# Designing an antibody against KhpA

KhpA is a bacterial RNA-binding protein. The site considered here spans helices, their neighbouring loops and a strand, mixing hydrophobic and charged side chains.

The target sequence, possibly a single domain: MKKLALLLVQTIVSHPEDVSVSEEISQDGLISLRLKVNPEDMGEVIGKSGKIIKAVRSLVKTSALKNGKHITLDLVDNNLT

The starting antibody Fv: VH: QVQLQESGPGLVQPSQSLSITCTVSGFSLTHYIVHWVRQSPGKGLEWLGVIYLRGNTDYNAAFISRLSISKDNSKSQVFFKMNSLQTNDTAIYFCVRANRTGLALEYWGQGTLVTVSA VL: DVLMTQTPLSLPVSLGDQASISCRSSQTVKFENYGDILEWYLQKPGQSPKLLIYKASNRESGVPDRFSGSGSGTDFTLKISRVEAADLGVYYCFQMLHSPFTFGGGTKLEIK

The two are predicted to dock like this:
């Protein structure tokens, strides 16, 4: 799931080398993915009503569900200058 | 000093195409995205489109059939083309540099007036 | 398209007064836990618009602290605590979450 999220975002952004995904698993088995991108990519990722991030999230959630897992994906806020 | 300067034709006849060149200085087009905005008495400020770092674009749906934005990073220029102008396209046209994240319109050019005469 | 409604259209003030300008959006402009993708601009006569506030409440560099932005979701306010002559002009709110990005109709701040 983490690798899929990483691959999808890396193909879209201008700074694929700065994309990172961290994973945390709760006691009840919920997988929480946290996505970080270069600040210069934030406008593209968030723009268009968040369509890019929502599409990535949907694909990752669908793939996780096929393996019997429940997942969330959230974009990390990169403090603006 | 960050600067953007629009260079356009001034006067255009109906049904003709509009081409505007935005020349930028004080920053690199490899790190900052550029938007286009126009201002008219009838419709106020209207966002027209954006060109992202890799050259991909997003256009206002109302203009997508006749609008093209491109750039040349090495020349520090952004190019705006709009086809099939009509009199209601009379406006001041701005190129605008977003801030680093692309989520605010930080530096605006002086604007260029384009008049479409009927 | 997201409609941005500013009130009032015209705001007459005396110098030194507090001014308050409202902006309402037809859809939320909050993006998840990131924040509100909402800006305020001032356009003085004969000039290009200038950024004052981004992310609903963050002042752009060089903007005096008498300007403050507040609100979330669909309702936003710009306040000017002590109006100076340099503050006169037309104020616009702008959302950059939903394409096409859209401006409010403007609020003219002017002397009584």
């Amino acid at each position: 799931m983490k690798k899929l999220a990483l691959l999808l975002v890396q193909t879209i952004v201008s700074h694929p080398e700065d994309v990172s995904v961290s994973e945390e698993i709760s006691q009840d088995g919920l997988i929480s993915l946290r996505l970080k991108v270069n600040p210069e990519d934030m406008g593209e990722v968030i723009g268009k009503s968040g369509k890019i991030i929502k599409a990535v999230r949907s694909l990752v959630k669908t793939s996780a569900l096929k393996n019997g897992k429940h997942i969330t994906l959230d974009l990390v806020d990169n403090n603006l200058t | 000093q960050v600067q953007l300067q629009e260079s356009g034709p001034g006067l255009v006849q109906p049904s003709q195409s509009l081409s505007i060149t935005c020349t930028v200085s004080g920053f690199s087009l490899t790190h900052y995205i550029v938007h286009w905005v126009r201002q008219s008495p009838g419709k106020g400020l209207e966002w027209l489109g954006v060109i992202y770092l890799r050259g991909n674009t997003d256009y206002n749906a109302a203009f997508i059939s006749r609008l093209s934005i491109s750039k040349d990073n090495s020349k520090s220029q952004v190019f705006f083309k709009m086809n099939s102008l009509q009199t209601n396209d009379t406006a001041i046209y701005f190129c605008v540099r977003a801030n680093r994240t692309g989520l605010a319109l930080e530096y605006w050019g002086q604007g260029t007036l384009v008049t479409v005469s009927a | 398209d997201v409609l941005m409604t500013q009130t009032p259209l015209s705001l007459p003030v005396s110098l030194g007064d507090q001014a308050s300008i409202s902006c309402r959006s037809s859809q939320t402009v909050k993006f998840e836990n990131y924040g509100d993708i909402l800006e305020w601009y001032l356009q003085k006569p004969g000039q290009s618009p200038k950024l004052l506030i981004y992310k609903a409440s963050n002042r752009e560099s060089g903007v005096p602290d008498r300007f403050s932005g507040s609100g979330s979701g669909t309702d936003f306010t710009l306040k000017i605590s002590r109006v100076e002559a340099a503050d006169l002009g037309v104020y616009y709110c702008f959302q950059m979450l939903h394409s096409p990005f859209t401006f409010g109709g403007g609020t003219k701040l002017e002397i009584k």

Numbering is sequential along each chain. Antibody residues are marked heavy or light, and all others belong to KhpA. Every structure and outcome here is a computer prediction of binding, and none has been measured.

Initially, the heavy chain meets KhpA's Ser14 and the stretch from Pro39 to Lys48, while the light chain covers Ile46, Ser49, Ile53, Arg57 and Asp77. Each candidate is built from, and compared with, the best design so far.

## 1. What does light Asn33Met + light Leu38Phe do?

The pair is predicted to be tolerated, ranking about the same, and is not kept. Both positions lie in CDR-L1, and neither holds a steady contact with KhpA before or after. The added hydrophobic bulk apparently finds nothing on the target to rest against.

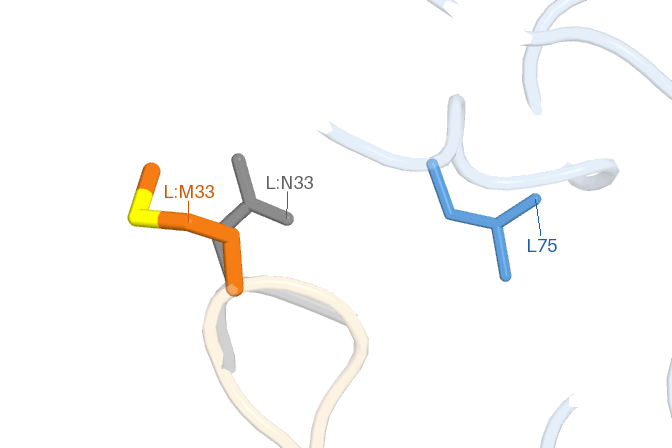
Light Asn33Met near KhpA's Leu75, with the old side chain gray, the new one orange and target residues blue. Dashes in these pictures mark polar contacts in a single prediction; the description keeps to bonds found in a majority of the models.

## 2. How does heavy Gly102Arg + light Ile37Leu fare?

It ranks far worse and is dropped. Heavy Gly102, in CDR-H3, grazes Gly43, while light Ile37, in CDR-L1, rests on Ile46. After the swaps, the antibody cannot be placed reliably. Arginine may be too large for a spot where two glycines meet, though reshaping the Ile46 contact could also matter.

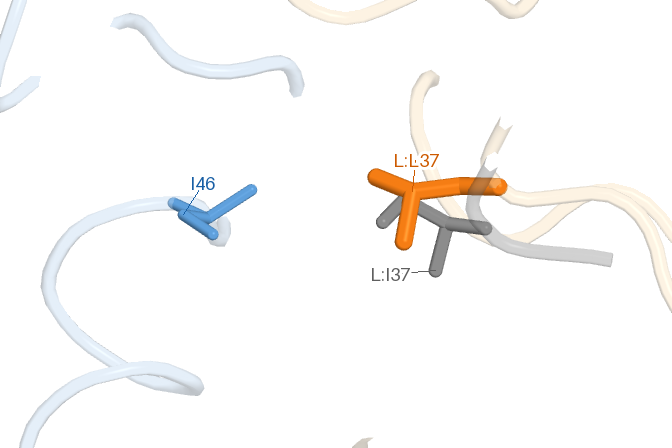
Light Ile37Leu beside KhpA's Ile46.

## 3. What comes of heavy Tyr52Asp + light Phe31Val + light Asn33Met?

Predicted affinity is higher, and this becomes the best design so far. Light Met33 now nestles against Ile53, Lys54, Arg57 and Leu73, and its backbone hydrogen-bonds to that of Leu75. Light Phe31 lay across Ile46, Gly50 and Ile53, whereas valine only brushes the isoleucines. Since methionine found no steady contact in candidate 1, the smaller neighbour may let it settle in, although no swap is isolated.

In CDR-H2, heavy Asp52 gives up tyrosine's packing on Glu44, and heavy Asn56 loses its hydrogen bond there. Heavy Leu53 shifts from Ser14 to Glu40, heavy Arg54 trades packing on Ser14 for a hydrogen bond, and heavy Thr101 gains contact with Met42.

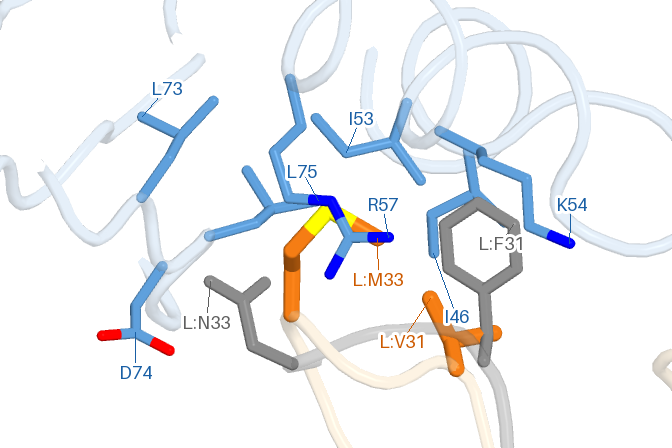
Light Asn33Met and light Phe31Val among KhpA's Ile46, Ile53, Lys54, Arg57, Leu73 and Leu75.

## 4. Where does heavy Leu53Val + heavy Leu103Met + light Tyr34Ser lead?

The predicted effect is strongly negative, so the candidate is discarded. Heavy Leu53 leans on Glu40, and heavy Leu103 lightly touches Met42 and Ile46. Light Tyr34 covers Met42, Ile46, Leu75 and Asp77, also hydrogen-bonding to the aspartate. No dependable binding arrangement emerges afterwards. Serine keeps a hydroxyl but lacks the ring's reach and surface, a plausible contributor to the loss.

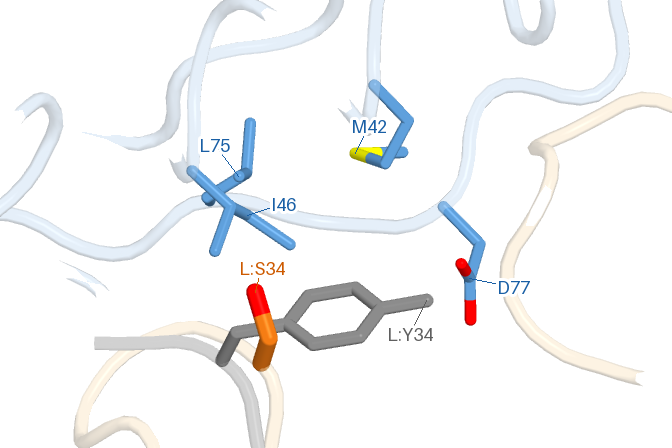
Light Tyr34Ser with KhpA's Met42, Ile46, Leu75 and Asp77.

## 5. What happens with heavy Thr101Val + light Met33Gln?

This pair is predicted to be very damaging and is set aside. Heavy Thr101, in CDR-H3, sits against Pro39 and Met42, and valine keeps its shape without the hydroxyl. Glutamine roughly matches methionine's length but brings a polar amide toward Ile53 and Leu73. With the modelled complex now uncertain, one can only infer that polarity matters as well as size.

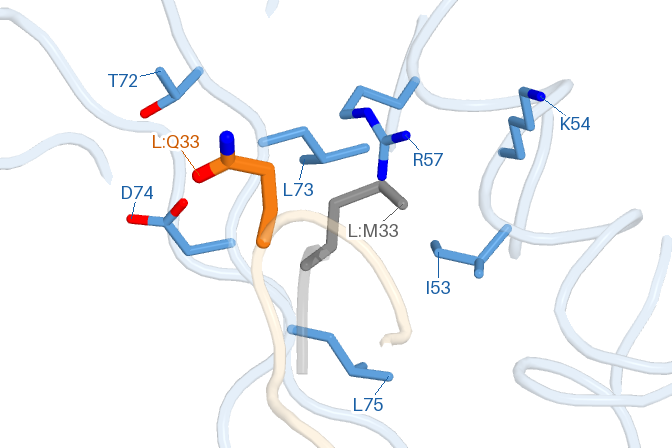
Light Met33Gln near KhpA's Ile53, Lys54, Arg57, Leu73 and Leu75.

## 6. How does heavy Arg54Asn + light Leu97Tyr compare?

It ranks much worse and is not adopted. Heavy Arg54 hydrogen-bonds to Ser14 and forms a salt bridge with Glu44, while short, neutral asparagine holds neither. In CDR-L3, light Tyr97 still lies against Ser49 and bonds to its backbone, but leucine's backbone-to-backbone link is gone, and light His98 releases Ser49. Light Val31 gains packing on Ile46 and light Glu32 a salt bridge with Arg57, apparently too little to compensate.

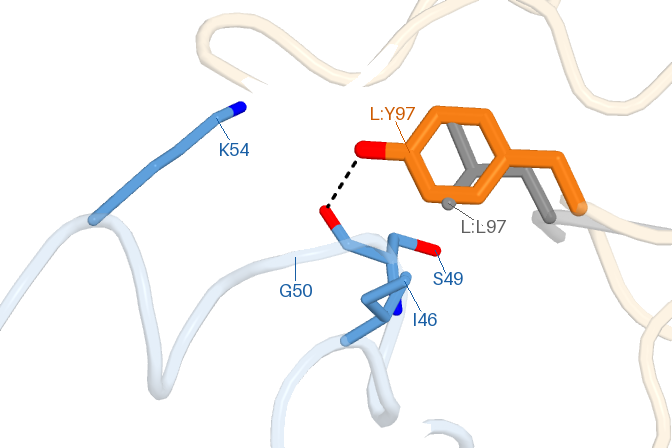
Light Leu97Tyr by KhpA's Ile46, Ser49, Gly50 and Lys54.

## 7. What follows from heavy Arg54Lys + light Glu32Asp + light Tyr34Asp?

Predicted affinity is far lower, and the swaps are dropped. The model offers no trustworthy placement. Lysine keeps heavy Arg54's charge but lacks its broad hydrogen-bonding tip, and light Glu32 only skims Arg57 and Asp74 to begin with. Aspartate at light 34 may be the harshest change, removing the ring from Met42 and Ile46 and putting negative charge near Asp77.

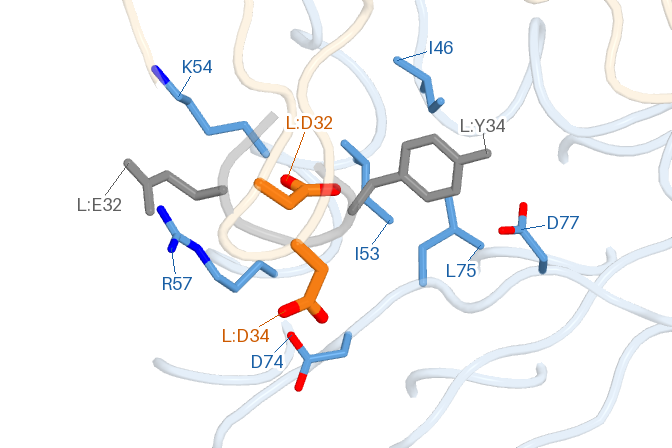
Light Tyr34Asp and light Glu32Asp with KhpA's Ile46, Arg57, Asp74, Leu75 and Asp77.

## 8. What does heavy Arg100Asn + light His98Asn change?

The candidate ranks far worse and is left behind. In CDR-H3, heavy Asn100 still touches Pro39 but loses arginine's packing and salt bridge with Glu40. Light Asn98 preserves histidine's hydrogen bond to Ser49 without its packing. Heavy His31's packing on Glu40, heavy Arg54's bridge to Glu44 and light Leu97's backbone bond to Ser49 also vanish, suggesting a wider loosening.

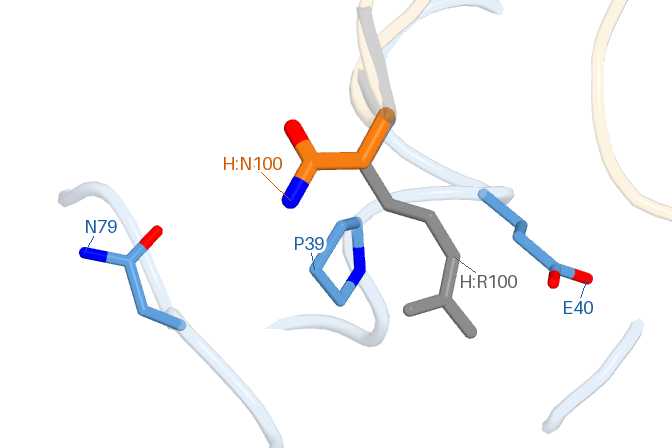
Heavy Arg100Asn near KhpA's Pro39 and Glu40.

## 9. How does heavy Arg54Ile + heavy Arg100Trp + light Tyr34His turn out?

The predicted effect is sharply negative, and nothing is carried forward. Where the antibody would sit becomes unclear. The arginines' hydrophobic replacements cannot form salt bridges with Glu44 and Glu40. Histidine at light 34 remains aromatic, but is smaller and may not span Met42, Ile46 and Asp77 as tyrosine does.

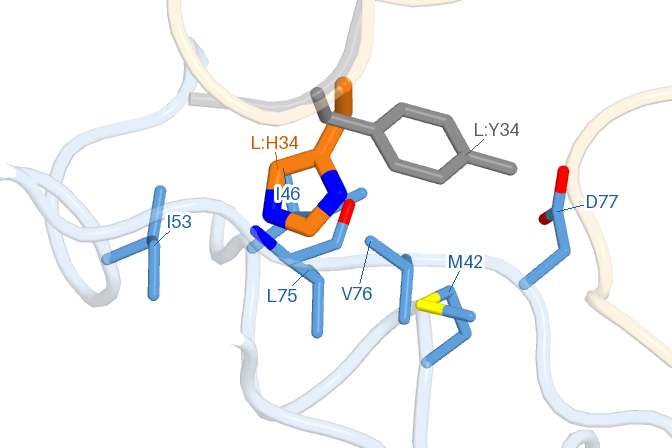
Light Tyr34His among KhpA's Met42, Ile46, Leu75 and Asp77.

## 10. What about heavy Leu53Ala + heavy Arg100His + heavy Thr101Ile?

These swaps are predicted to be highly damaging and are not kept. Heavy Ile101 retains threonine's contacts with Pro39 and Met42, so the visible losses centre on Glu40. Heavy Ala53 no longer reaches it, heavy His100 keeps only Pro39, and heavy His31 stops packing there. Light Leu97 also loses its backbone bond to Ser49. Small or mostly neutral side chains seem poorly suited to holding this glutamate.

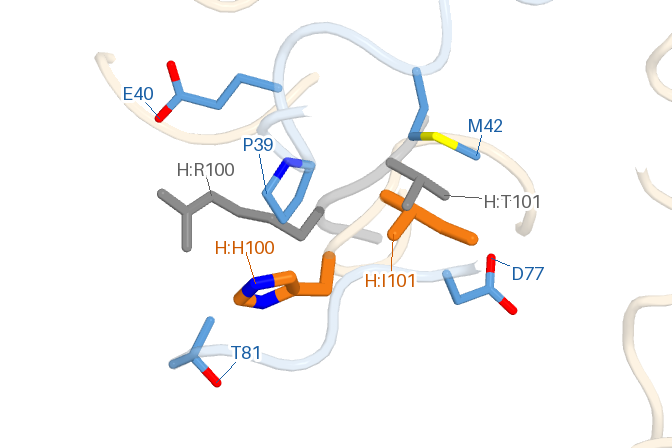
Heavy Arg100His and heavy Thr101Ile beside KhpA's Pro39, Glu40 and Met42.

## 11. Where does heavy Arg100Tyr + light Met33Asn rank?

It ranks far worse, leaving the best design so far unchanged. No convincing complex is modelled. Tyrosine cannot supply a positive charge for Glu40, and restoring light Asn33 removes the flexible, nonpolar side chain lying against Ile53 and Leu73. Either loss could be responsible.

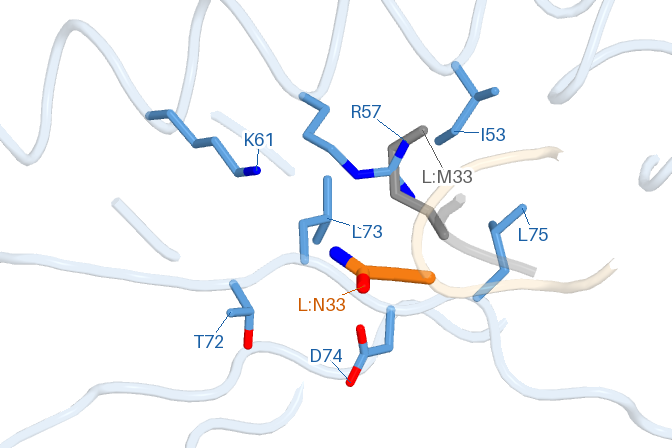
Light Met33Asn near KhpA's Ile53, Arg57, Leu73 and Leu75.

## 12. What does heavy Val34Met + light Leu38Phe bring?

The pair is predicted to be advantageous and becomes the best design so far. Neither position, in CDR-H1 and CDR-L1 respectively, steadily touches KhpA before or after, though heavy Leu103 now rests more firmly on Ile46. The larger side chains might support the loops from within, but the contacts say little about why. Light Leu38Phe also appeared in the neutral candidate 1, in a different background.

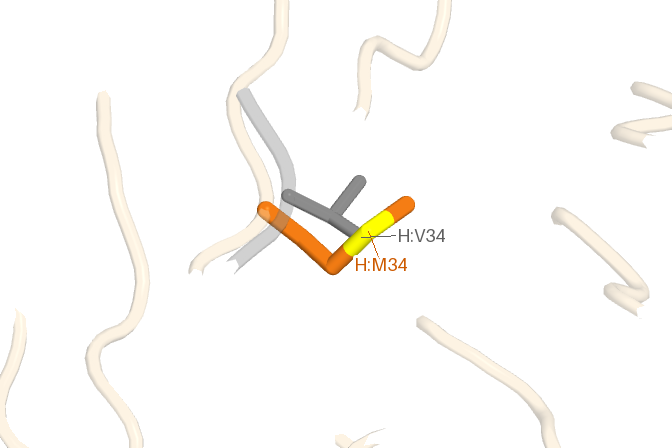
Heavy Val34Met, with no KhpA residue close enough to be drawn.

## 13. What results from light Glu32Gln + light Lys55Tyr?

Predicted affinity is much lower, so the pair is discarded. Light Glu32 makes only glancing contact with Arg57 and Asp74, whereas light Lys55, in CDR-L2, forms a salt bridge with Asp77. Both swaps remove a charge, and the binding position becomes uncertain. Losing the salt bridge seems the likelier cause.

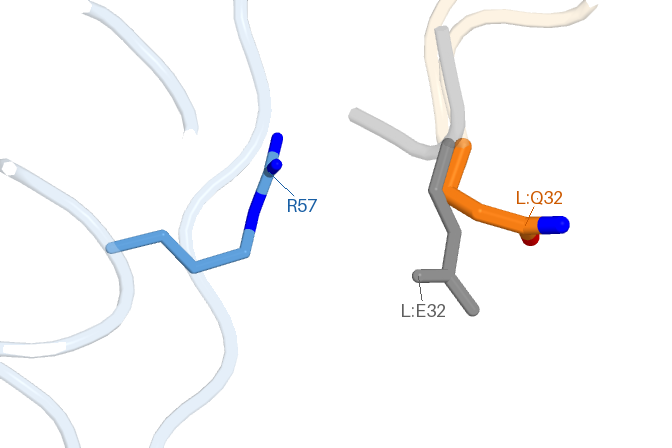
Light Glu32Gln near KhpA's Arg57.

## 14. How does heavy Arg100Phe + light Val31Phe + light Leu97Gln perform?

This one ranks far worse and is dropped, with no reliable fit to inspect. Phenylalanine at heavy 100 offers Glu40 no charge, and glutamine puts a polar group where light Leu97 lies against Ser49. Restoring light Phe31, where valine only skims Ile46 and Ile53, might also crowd light Met33.

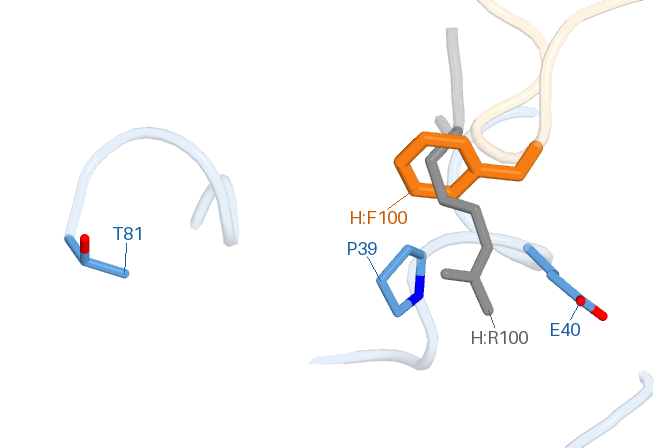
Heavy Arg100Phe beside KhpA's Pro39 and Glu40.

## 15. What is the effect of light Ser99Pro + light Phe101His?

The predicted effect is positive, making this the best design so far. Both positions are in CDR-L3 and previously had no steady target contact. Light Pro99 now presses against Lys48, while light His101 still makes none. Proline may suit lysine's hydrocarbon stem and stiffen the loop that holds Ser49, but histidine could contribute indirectly.

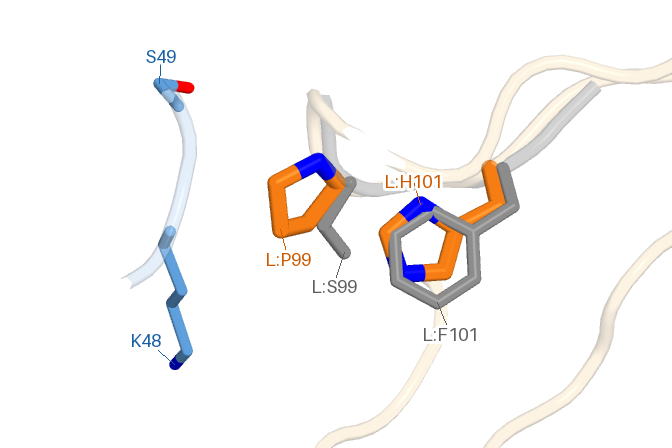
Light Ser99Pro and light Phe101His by KhpA's Lys48 and Ser49.

## 16. What does heavy Arg54Gly + light Lys55Tyr do?

The combination is predicted to be severely damaging and is not retained. Glycine has no side chain to reach Ser14 or Glu44, and tyrosine cannot replace the salt bridge to Asp77. The antibody has no well-defined position, plausibly because both chains lose a charged anchor.

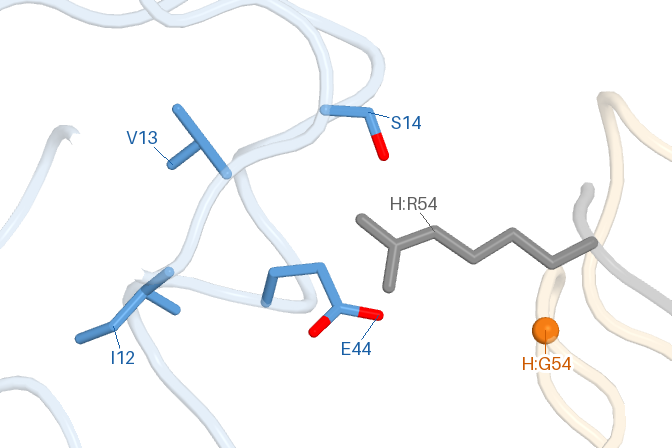
Heavy Arg54Gly near KhpA's Ser14 and Glu44.

## The resulting design

Candidate 15 is the overall best, with predicted binding far better than the start's and a confidently modelled interface. It carries heavy Val34Met + heavy Tyr52Asp and light Phe31Val + light Asn33Met + light Leu38Phe + light Ser99Pro + light Phe101His.

Its sequence: VH: QVQLQESGPGLVQPSQSLSITCTVSGFSLTHYIMHWVRQSPGKGLEWLGVIDLRGNTDYNAAFISRLSISKDNSKSQVFFKMNSLQTNDTAIYFCVRANRTGLALEYWGQGTLVTVSA VL: DVLMTQTPLSLPVSLGDQASISCRSSQTVKVEMYGDIFEWYLQKPGQSPKLLIYKASNRESGVPDRFSGSGSGTDFTLKISRVEAADLGVYYCFQMLHPPHTFGGGTKLEIK

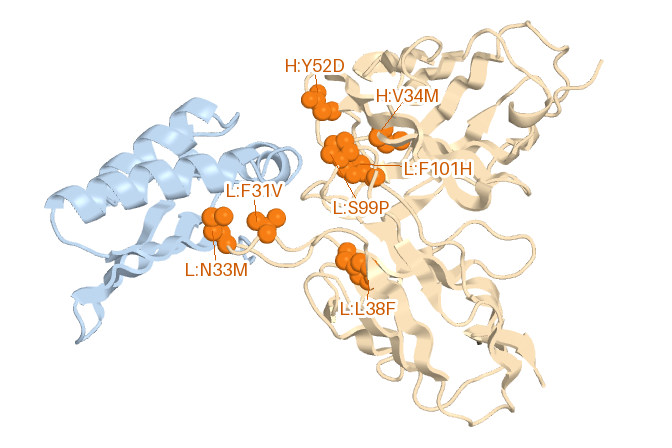
The whole final complex, with KhpA pale blue, the antibody pale orange and side chains that differ from the start as orange spheres.

## What KhpA wants from a binder

The predictions favor nonpolar cover for the site's hydrophobic residues. Light Met33, with a small neighbour at light 31, lies against Ile53 and Leu73 and pairs its backbone with Leu75. Light Tyr34 spans Met42, Ile46 and Leu75 while hydrogen-bonding to Asp77, and heavy Thr101 and Leu103 add packing from Pro39 to Ile46.

Around this, they favor complementary charges: heavy Arg54 for Glu44, light Lys55 for Asp77 and heavy Asp58 for Lys48. Heavy His31 and Leu53 hold Glu40. Arginine also looks preferable at heavy 100, although it keeps only its Pro39 contact in the final model. Light Leu97, His98 and Pro99 fit the loop at Lys48 and Ser49.

The predictions argue against replacing those arginines or the lysine, shrinking light Tyr34, making light 33 polar and, more tentatively, enlarging heavy Gly102. Because every candidate combines swaps, these preferences for individual positions remain inferences.